# Mutations in a nanobody designed against a DUF1987 protein

The target was a DUF1987 domain-containing protein from Marinoscillum sp.

Target sequence: MVDFQIEATLNSPLIRLESDAGRILIQGRSTPESSIGIYFPVIEKVKKLFANVPRIDVTISLLYFNTSSSKCLFDLFKELKRLERRGAELSVHWYYEHDDEDMLETGEDYADILDLPFHFHPLIQMDNDSTPIAC

Starting nanobody, numbered sequentially along the chain: QVQLVESGGGLVQPGGRLRLSCAASGFTLSTYYVQWYRQSPGTERELVAAIFRGGGRTDYGDSVKGRFTISRDNAKTTVYLEMNSLKPEDTATYYCSALRGIRDYWGRGTQVTVSS

In silico complex, binder last:
């Protein structure tokens, strides 16, 4: 059951929260004028809805994102780390185009800085409105 | 020095056309997603068009769809914005932005003025 969803736009991602299934999806692209306006409600929902979820699977499939979104994503991952420290089994699935070294490096930086279990999935091609396709 | 450089702006009559260019100085644009934005004084910046790194996917803001075309050259070192059927409402400073991961570079902008 989808508890909370923000629909994708030309410059903001689809965001879907499914606490019963322990799933978080962020997909598309993220260059909004107000990243806080998009991500703050999401982080607050995650704090509430996922507080007692035993296994959390996060899928990040972003073609690109701006600096303000990067900061908001870092804040989201900090909340996920807090949930992991409280006992949740966390997995983060980071999808990126296979030749996009900057996107891969960004995911690796989040994983290293926060000590989070990231799994990296290179793709031949990502589309804004498509399910990721593995290489 | 690392920067994006826009060119091709100018004064044009309503119904006219212009072609803007976006090229990198000090880095290679070919592996970046590119967006064109525009801004008039006193307004928020508006996303006009976007092109994927591979050039196969393009997206447009509703106000320019059907009139503007974003493209890349064969080497993907230059990104263009073809602007047709220009209206006074298209008057703005046009900026390109190059994106990869969390890297975003912005140009200084090129002025487009549509006036009789």
């Amino acid at each position: 059951m989808v508890d909370f969803q923000i629909e994708a736009t030309l410059n903001s991602p689809l965001i879907r929260l499914e606490s019963d299934a322990g799933r978080i999806l962020i997909q598309g692209r993220s260059t909004p004028e107000s990243s806080i306006g998009i991500y703050f409600p999401v982080i607050e929902k995650v704090k509430k809805l996922f507080a007692n979820v035993p296994r959390i699977d996060v899928t990040i499939s972003l073609l690109y994102f701006n600096t303000s979104s990067s900061k908001c994503l870092f804040d989201l991952f900090k909340e996920l780390k807090r949930l992991e420290r409280r006992g949740a089994e966390l997995s983060v699935h980071w999808y990126y185009e296979h030749d996009d070294e900057d996107m891969l490096e960004t995911g690796e930086d989040y994983a290293d800085i926060l000590d989070l279990p990231f799994h990296f999935h290179p793709l031949i091609q990502m589309d804004n409105d498509s399910t990721p396709i593995a290489c | 020095q690392v920067q994006l450089v826009e060119s091709g702006g100018g004064l044009v009559q309503p119904g006219g056309r212009l072609r803007l260019s976006c090229a990198a100085s000090g880095f290679t644009l070919s592996t970046y997603y590119v967006q064109w934005y525009r801004q008039s004084p006193g307004t928020e910046r508006e996303l006009v068009a976007a092109i994927f790194r591979g050039g196969g996917r393009t997206d447009y803001g509703d106000s320019v769809k059907g009139r503007f075309t974003i493209s890349r050259d064969n080497a993907k070192t230059t990104v263009y914005l073809e602007m047709n059927s220009l209206k006074p409402e298209d008057t703005a400073t046009y900026y390109c932005s190059a994106l990869r991961g969390i890297r975003d570079y912005w140009g200084r902008g090129t002025q487009v003025t549509v006036s009789s």

All structures were predicted, and every effect reported here rests on a computed score for the interface rather than on a measurement.

1. The mutation Y33H, in the binder's CDR1, was predicted to strengthen binding. Tyrosine had lain against target L63 and Y64 and formed a hydrogen bond with target E97. The smaller histidine kept only the Y64 contact, while binder R57 exchanged its salt bridge to target D129 for one to E97. That rearrangement may have contributed to the gain. This variant became the template, the best design so far and the basis for further mutations.

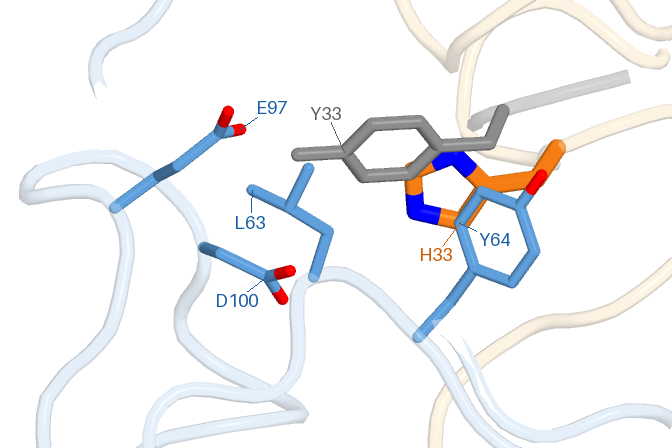
Y33H beside target L63, Y64, E97 and D100, with the old side chain in gray, the new one in orange and target residues in blue. The close-ups each come from a single predicted structure, whose polar contacts are dashed; the text counts only contacts that most of the models share.

2. H33F, at the same CDR1 position, scored far below the template. Histidine had rested on target Y64, but with phenylalanine the complex could not be modelled with confidence. Since tyrosine and histidine had both been accommodated, a ring alone seemed insufficient, and the site may have needed a polar group as well.

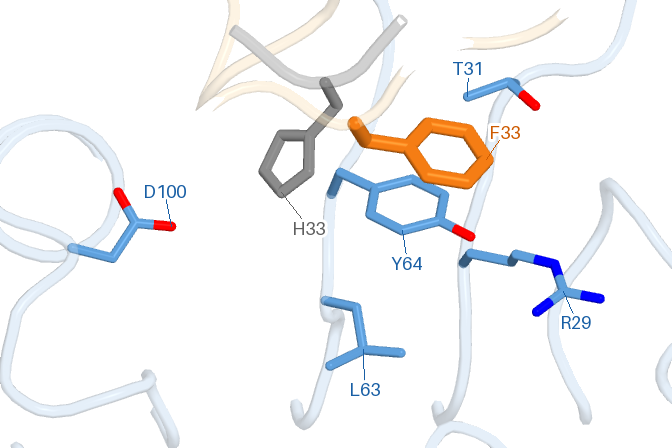
H33F with target R29, T31, L63, Y64 and D100.

3. R57L in CDR2, together with I102S in CDR3, gave a much poorer predicted binder. Leucine could not replace the salt bridge from R57 to target E97, and serine offered little of the nonpolar surface that I102 had set against target F65, S70 and T106. No reliable binding geometry emerged, and the effects of the two mutations could not be separated.

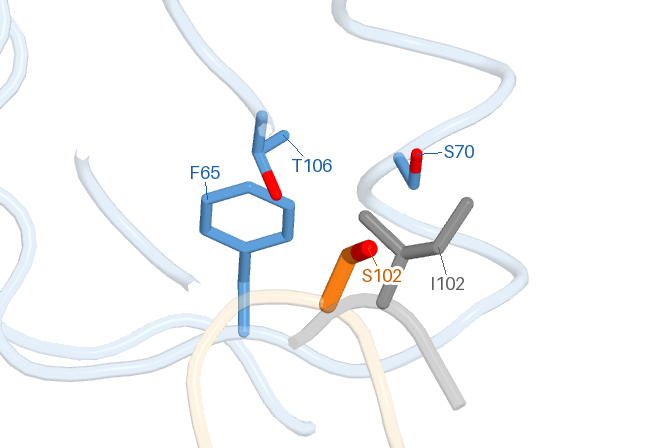
I102S with target F65, S70 and T106.

4. The CDR2 variant D59Q ranked far lower than the template. Aspartate had touched target L10 and formed a salt bridge with target R29. Glutamine is longer and neutral, and the model no longer placed the binder with any certainty. This template may have depended on the charge pair to hold its position.

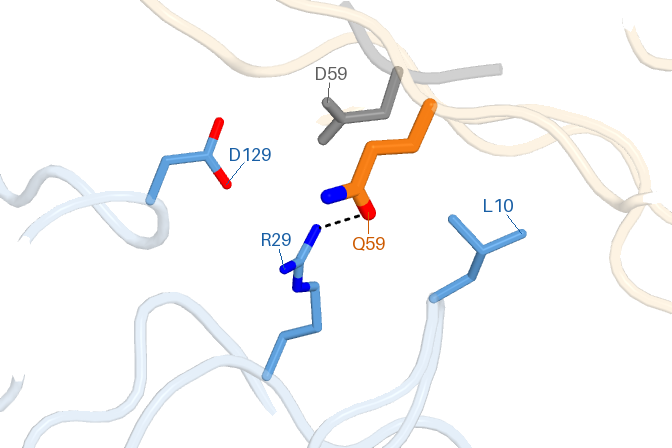
D59Q with target L10, R29 and D129.

5. F52E, also in CDR2, was inferior by the score. Phenylalanine had packed against target R29, L63 and Y64. Glutamate retained only L63 and brought a negative charge close to target E97, while binder R53 lost its salt bridge to target D100. A carboxylate probably suited neither the hydrophobic patch nor its acidic neighbor.

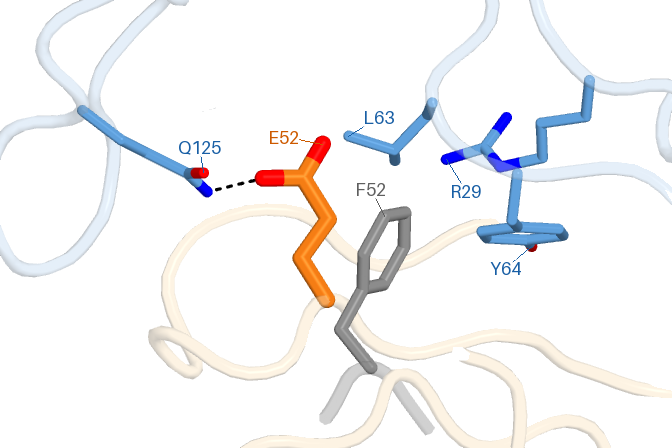
F52E with target R29, L63, Y64 and Q125.

6. The neighboring CDR2 mutation R53H was predicted to weaken binding greatly. Arginine had formed salt bridges with an acidic cluster on the target, made up of E97, D99 and D100. Histidine, shorter and mostly uncharged at neutral pH, yielded no dependable model of the complex. The cluster appeared to call for both reach and positive charge.

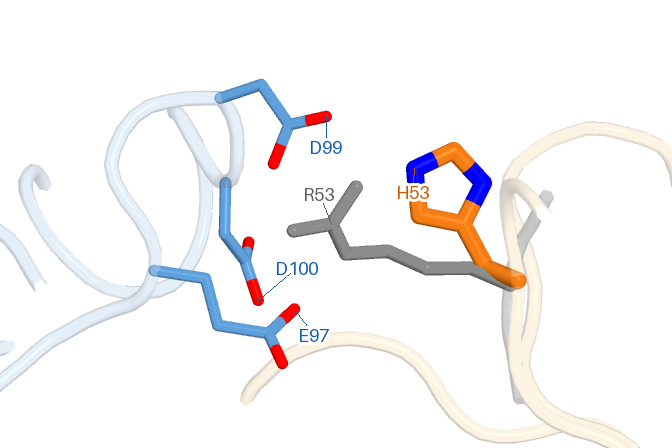
R53H, overlaid on the template's pose, with target E97, D99 and D100.

7. A variant combining R57H and D59Y in CDR2 scored far below the template. It replaced the binder's side of two salt bridges, R57 to target E97 and D59 to target R29, with essentially neutral rings, and its placement was uncertain. Either lost charge or added bulk could have been responsible, at one position or both.

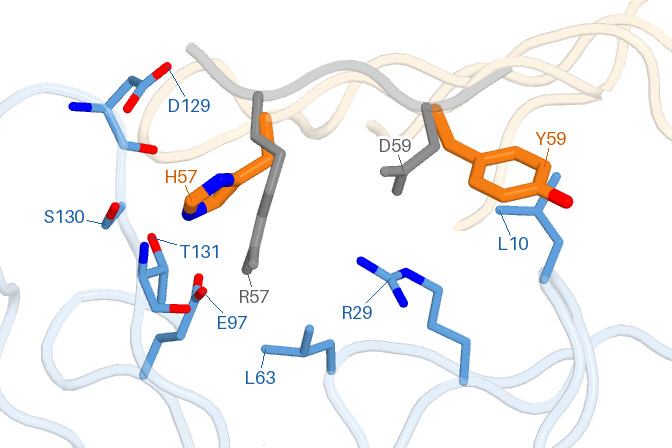
R57H and D59Y, overlaid on the template's pose, with target L10, R29, L63, E97, D129, S130 and T131.

8. With H33I in CDR1, the nanobody became a far poorer predicted binder. A branched aliphatic side chain replaced the ring that had lain on target Y64, and no convincing complex was found. Like the phenylalanine result, this suggested that hydrophobicity alone did not satisfy position 33.

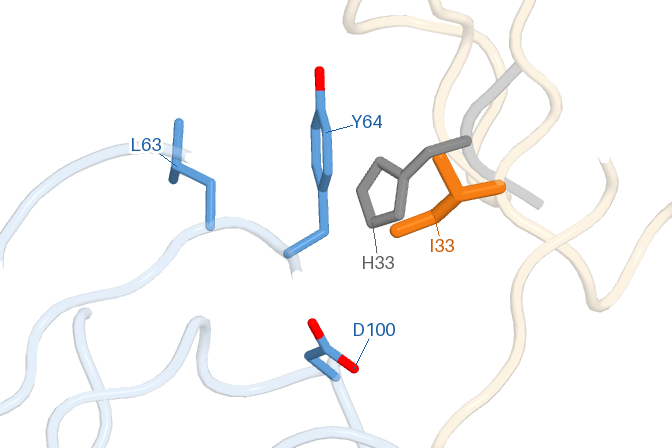
H33I with target L63, Y64 and D100.

9. D59Q in CDR2, paired with I102G in CDR3, was predicted to strengthen binding greatly. Q59 kept the contact with target L10 and met target R29 through a hydrogen bond instead of a salt bridge. Glycine gave up isoleucine's packing on target F65, S70 and T106 and its backbone bonds to T67. In exchange, the backbones of binder G102 and G101 formed hydrogen bonds with target S70 and T106, respectively, perhaps because the loop could now settle closer to these helical residues. D59Q alone had ranked far lower, so glycine made the difference in the presence of Q59, though whether glutamine itself helped was unresolved. The double variant became the template.

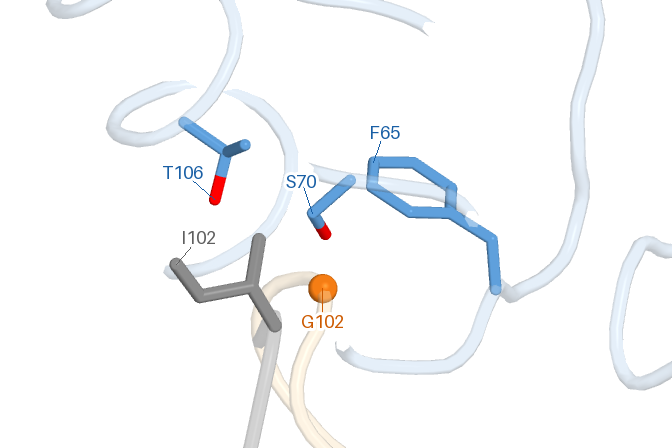
I102G with target F65, S70 and T106.

10. R100K and G102D, made together in CDR3, ranked far lower than the new template. Binder R100 had formed a salt bridge with target D102, and the backbone of binder G102 had bonded to target S70. The variant's binding mode could not be established. Lysine preserved the charge with a different geometry, while aspartate added bulk and negative charge near an acidic part of the target. Either could have been the cause.

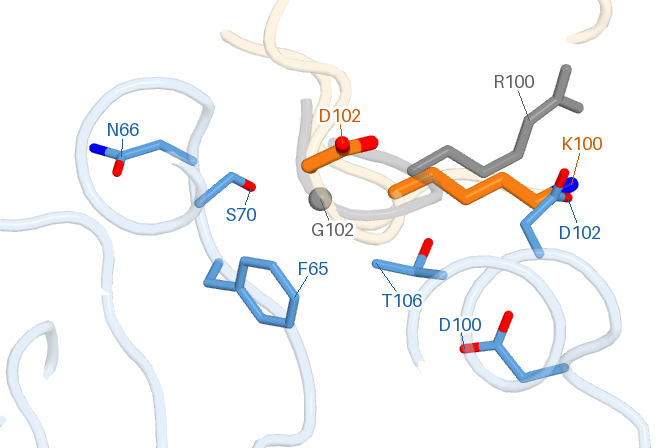
R100K and G102D, overlaid on the template's pose, with target F65, N66, S70, D100, D102 and T106.

11. The CDR3 mutation L99A was markedly inferior by the score. Leucine had contacted target T31, Y64 and N66, whereas alanine reached only Y64. Hydrogen bonds from binder Q35 to target T31 and from binder G102 to target S70 also disappeared. Leucine's bulk therefore seemed to support the surrounding polar contacts as well as fill space.

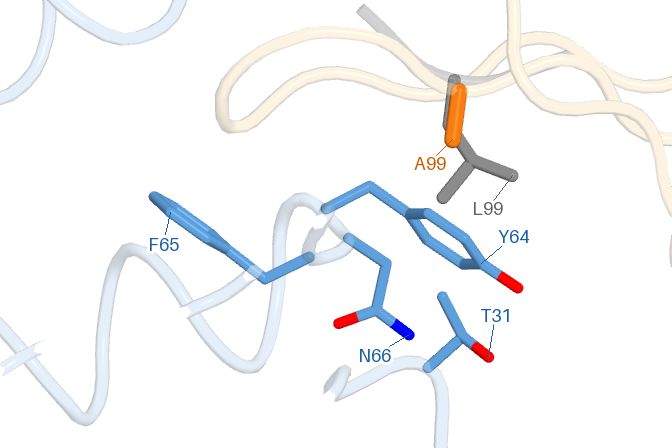
L99A with target T31, Y64, F65 and N66.

12. Combining R53P in CDR2 with R100G in CDR3 was predicted to weaken binding severely. The arginines had paired with separate acidic sites on the target, R53 with the cluster around D99 and R100 with D102. Without them, no trustworthy arrangement was obtained. Proline and glycine may also have altered the loop shapes, and the loss could not be assigned to either mutation.

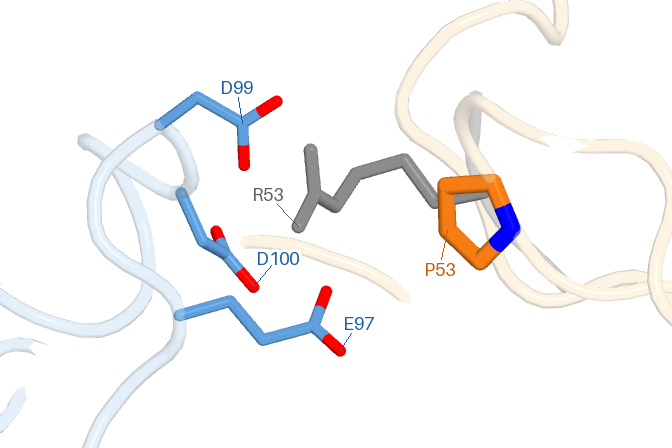
R53P, overlaid on the template's pose, with target E97, D99 and D100.

13. D104L, in CDR3, scored far below the template. Aspartate had rested against target N66 and formed hydrogen bonds with both the side chain and the backbone of target T67. The leucine variant could not be positioned reliably, plausibly because a hydrocarbon side chain cannot accept such bonds.

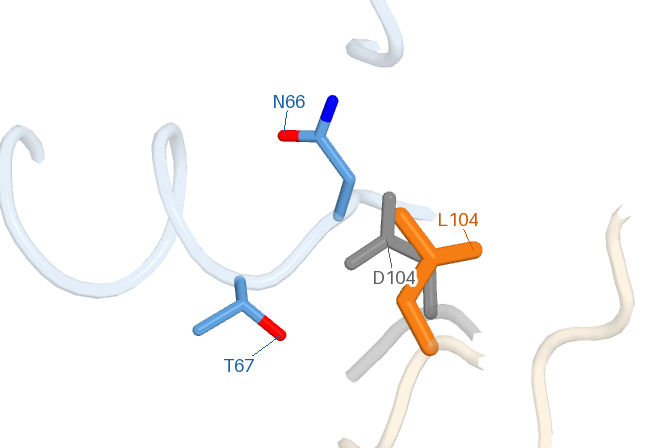
D104L, overlaid on the template's pose, with target N66 and T67.

14. The CDR2 pair F52L and R57I made a poorer predicted binder. Of the target residues that phenylalanine had touched, R29, L63 and Y64, leucine kept only Y64. Isoleucine merely grazed target R29 and N128, losing arginine's salt bridge to E97, its packing on Q125 and its hydrogen bond to the M126 backbone. Both positions lost contacts, so this variant alone could not show which mattered.

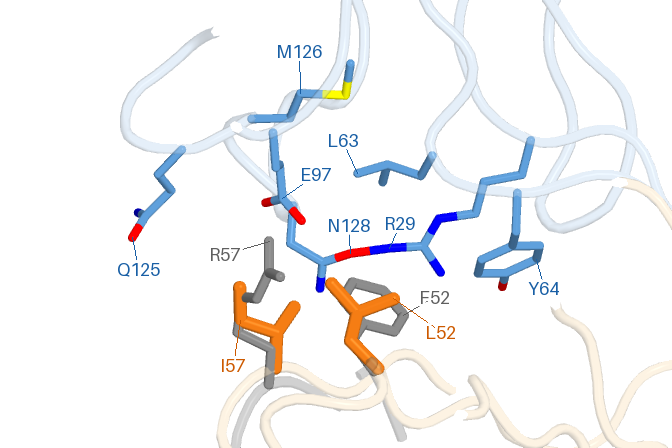
F52L and R57I with target R29, L63, Y64, E97, Q125, M126 and N128.

15. R100H in CDR3 ranked lower than the template. Histidine still lay against target D102, but a hydrogen bond took the place of arginine's salt bridge. A neutral donor apparently made up only in part for the charge pair.

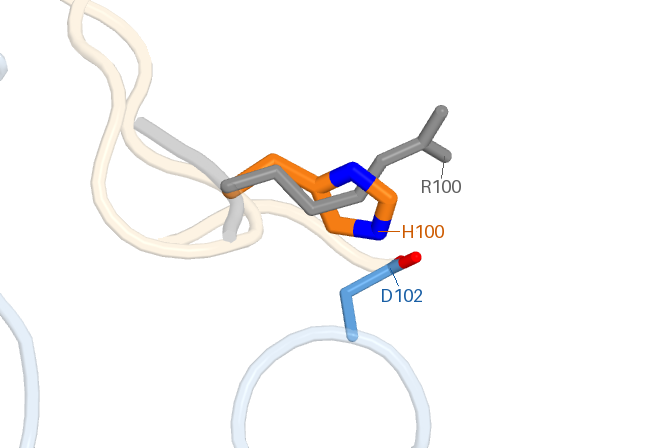
R100H with target D102.

16. The CDR3 variant D104H was greatly inferior by the score. It exchanged the carboxylate that had bonded to target T67 for a bulkier ring, and the predicted complex was unreliable. Although histidine can form hydrogen bonds, it fared poorly just as leucine had, suggesting that aspartate's compact shape or charge mattered beyond polarity alone.

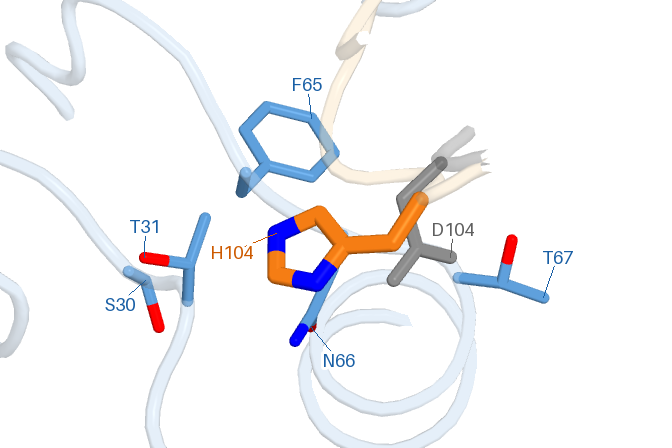
D104H, overlaid on the template's pose, with target S30, T31, F65, N66 and T67.

17. R100D in CDR3 was predicted to weaken binding sharply. It put a negative charge where arginine had paired with target D102, and no credible docked structure resulted. Repulsion was the likely reason, consistent with the order at this position: arginine first, histidine next and aspartate last.

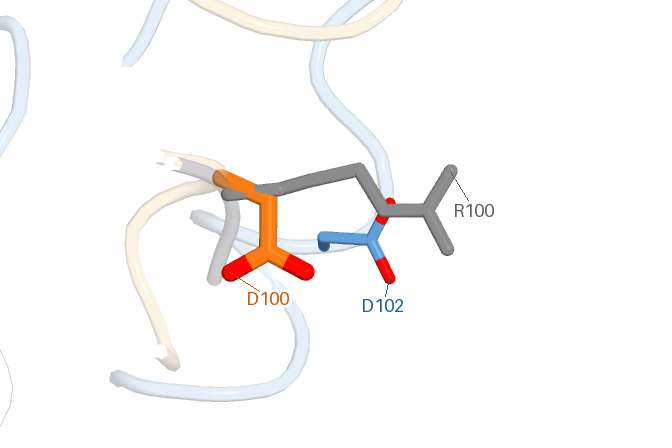
R100D, overlaid on the template's pose, with target D102.

18. F52L alone, in CDR2, scored above the template. Leucine kept phenylalanine's contacts with target L63 and Y64 but not R29, and binder H33 no longer touched L63. These losses did not explain the gain, although leucine may have fitted the patch more comfortably. The result also pointed to R57I as the cause of the decline in variant 14. F52L was carried forward.

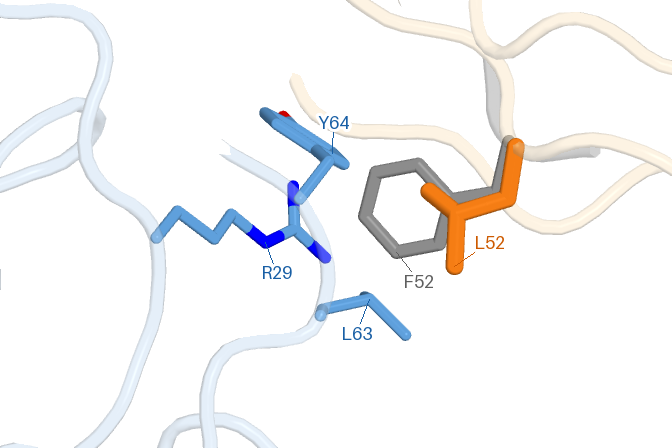
F52L with target R29, L63 and Y64.

The best design overall carried Y33H, F52L, D59Q and I102G. It ranked far higher than the starting nanobody, and its interface was predicted with confidence.

Final sequence: QVQLVESGGGLVQPGGRLRLSCAASGFTLSTYHVQWYRQSPGTERELVAAILRGGGRTQYGDSVKGRFTISRDNAKTTVYLEMNSLKPEDTATYYCSALRGGRDYWGRGTQVTVSS

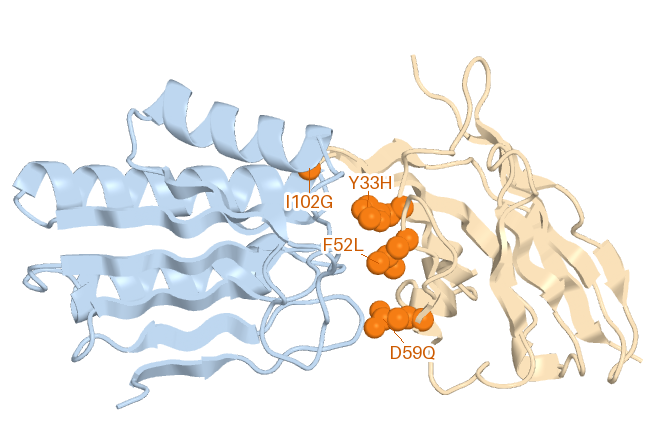
The final complex, with the target in pale blue, the binder in pale orange and the side chains that differ from the start as orange spheres.

Against this target, the predictions favored modest packing surrounded by well-matched polar groups. Target L63 and Y64 were best served by leucine at binder position 52, with histidine at 33 also against Y64. Position 99 needed more bulk than alanine, which leucine supplied beside target N66. Binder Q35, Y37 and L47 contacted target T31, L10 and N11, but were never varied.

The acidic residues of the target favored arginines on the binder: R53 for the cluster around D99, R57 for E97 and R100 for D102. Target T67 favored aspartate at binder position 104. Glycines at 101 and 102 offered backbone hydrogen bonds to target T106 and S70, and glutamine at 59, facing target R29, was favored only in combination with G102.

The predictions argued against removing or reversing the arginine charges, placing an acid at 52, using a purely hydrophobic side chain at 33, trimming L99 to alanine, or replacing D104 with a bulkier residue.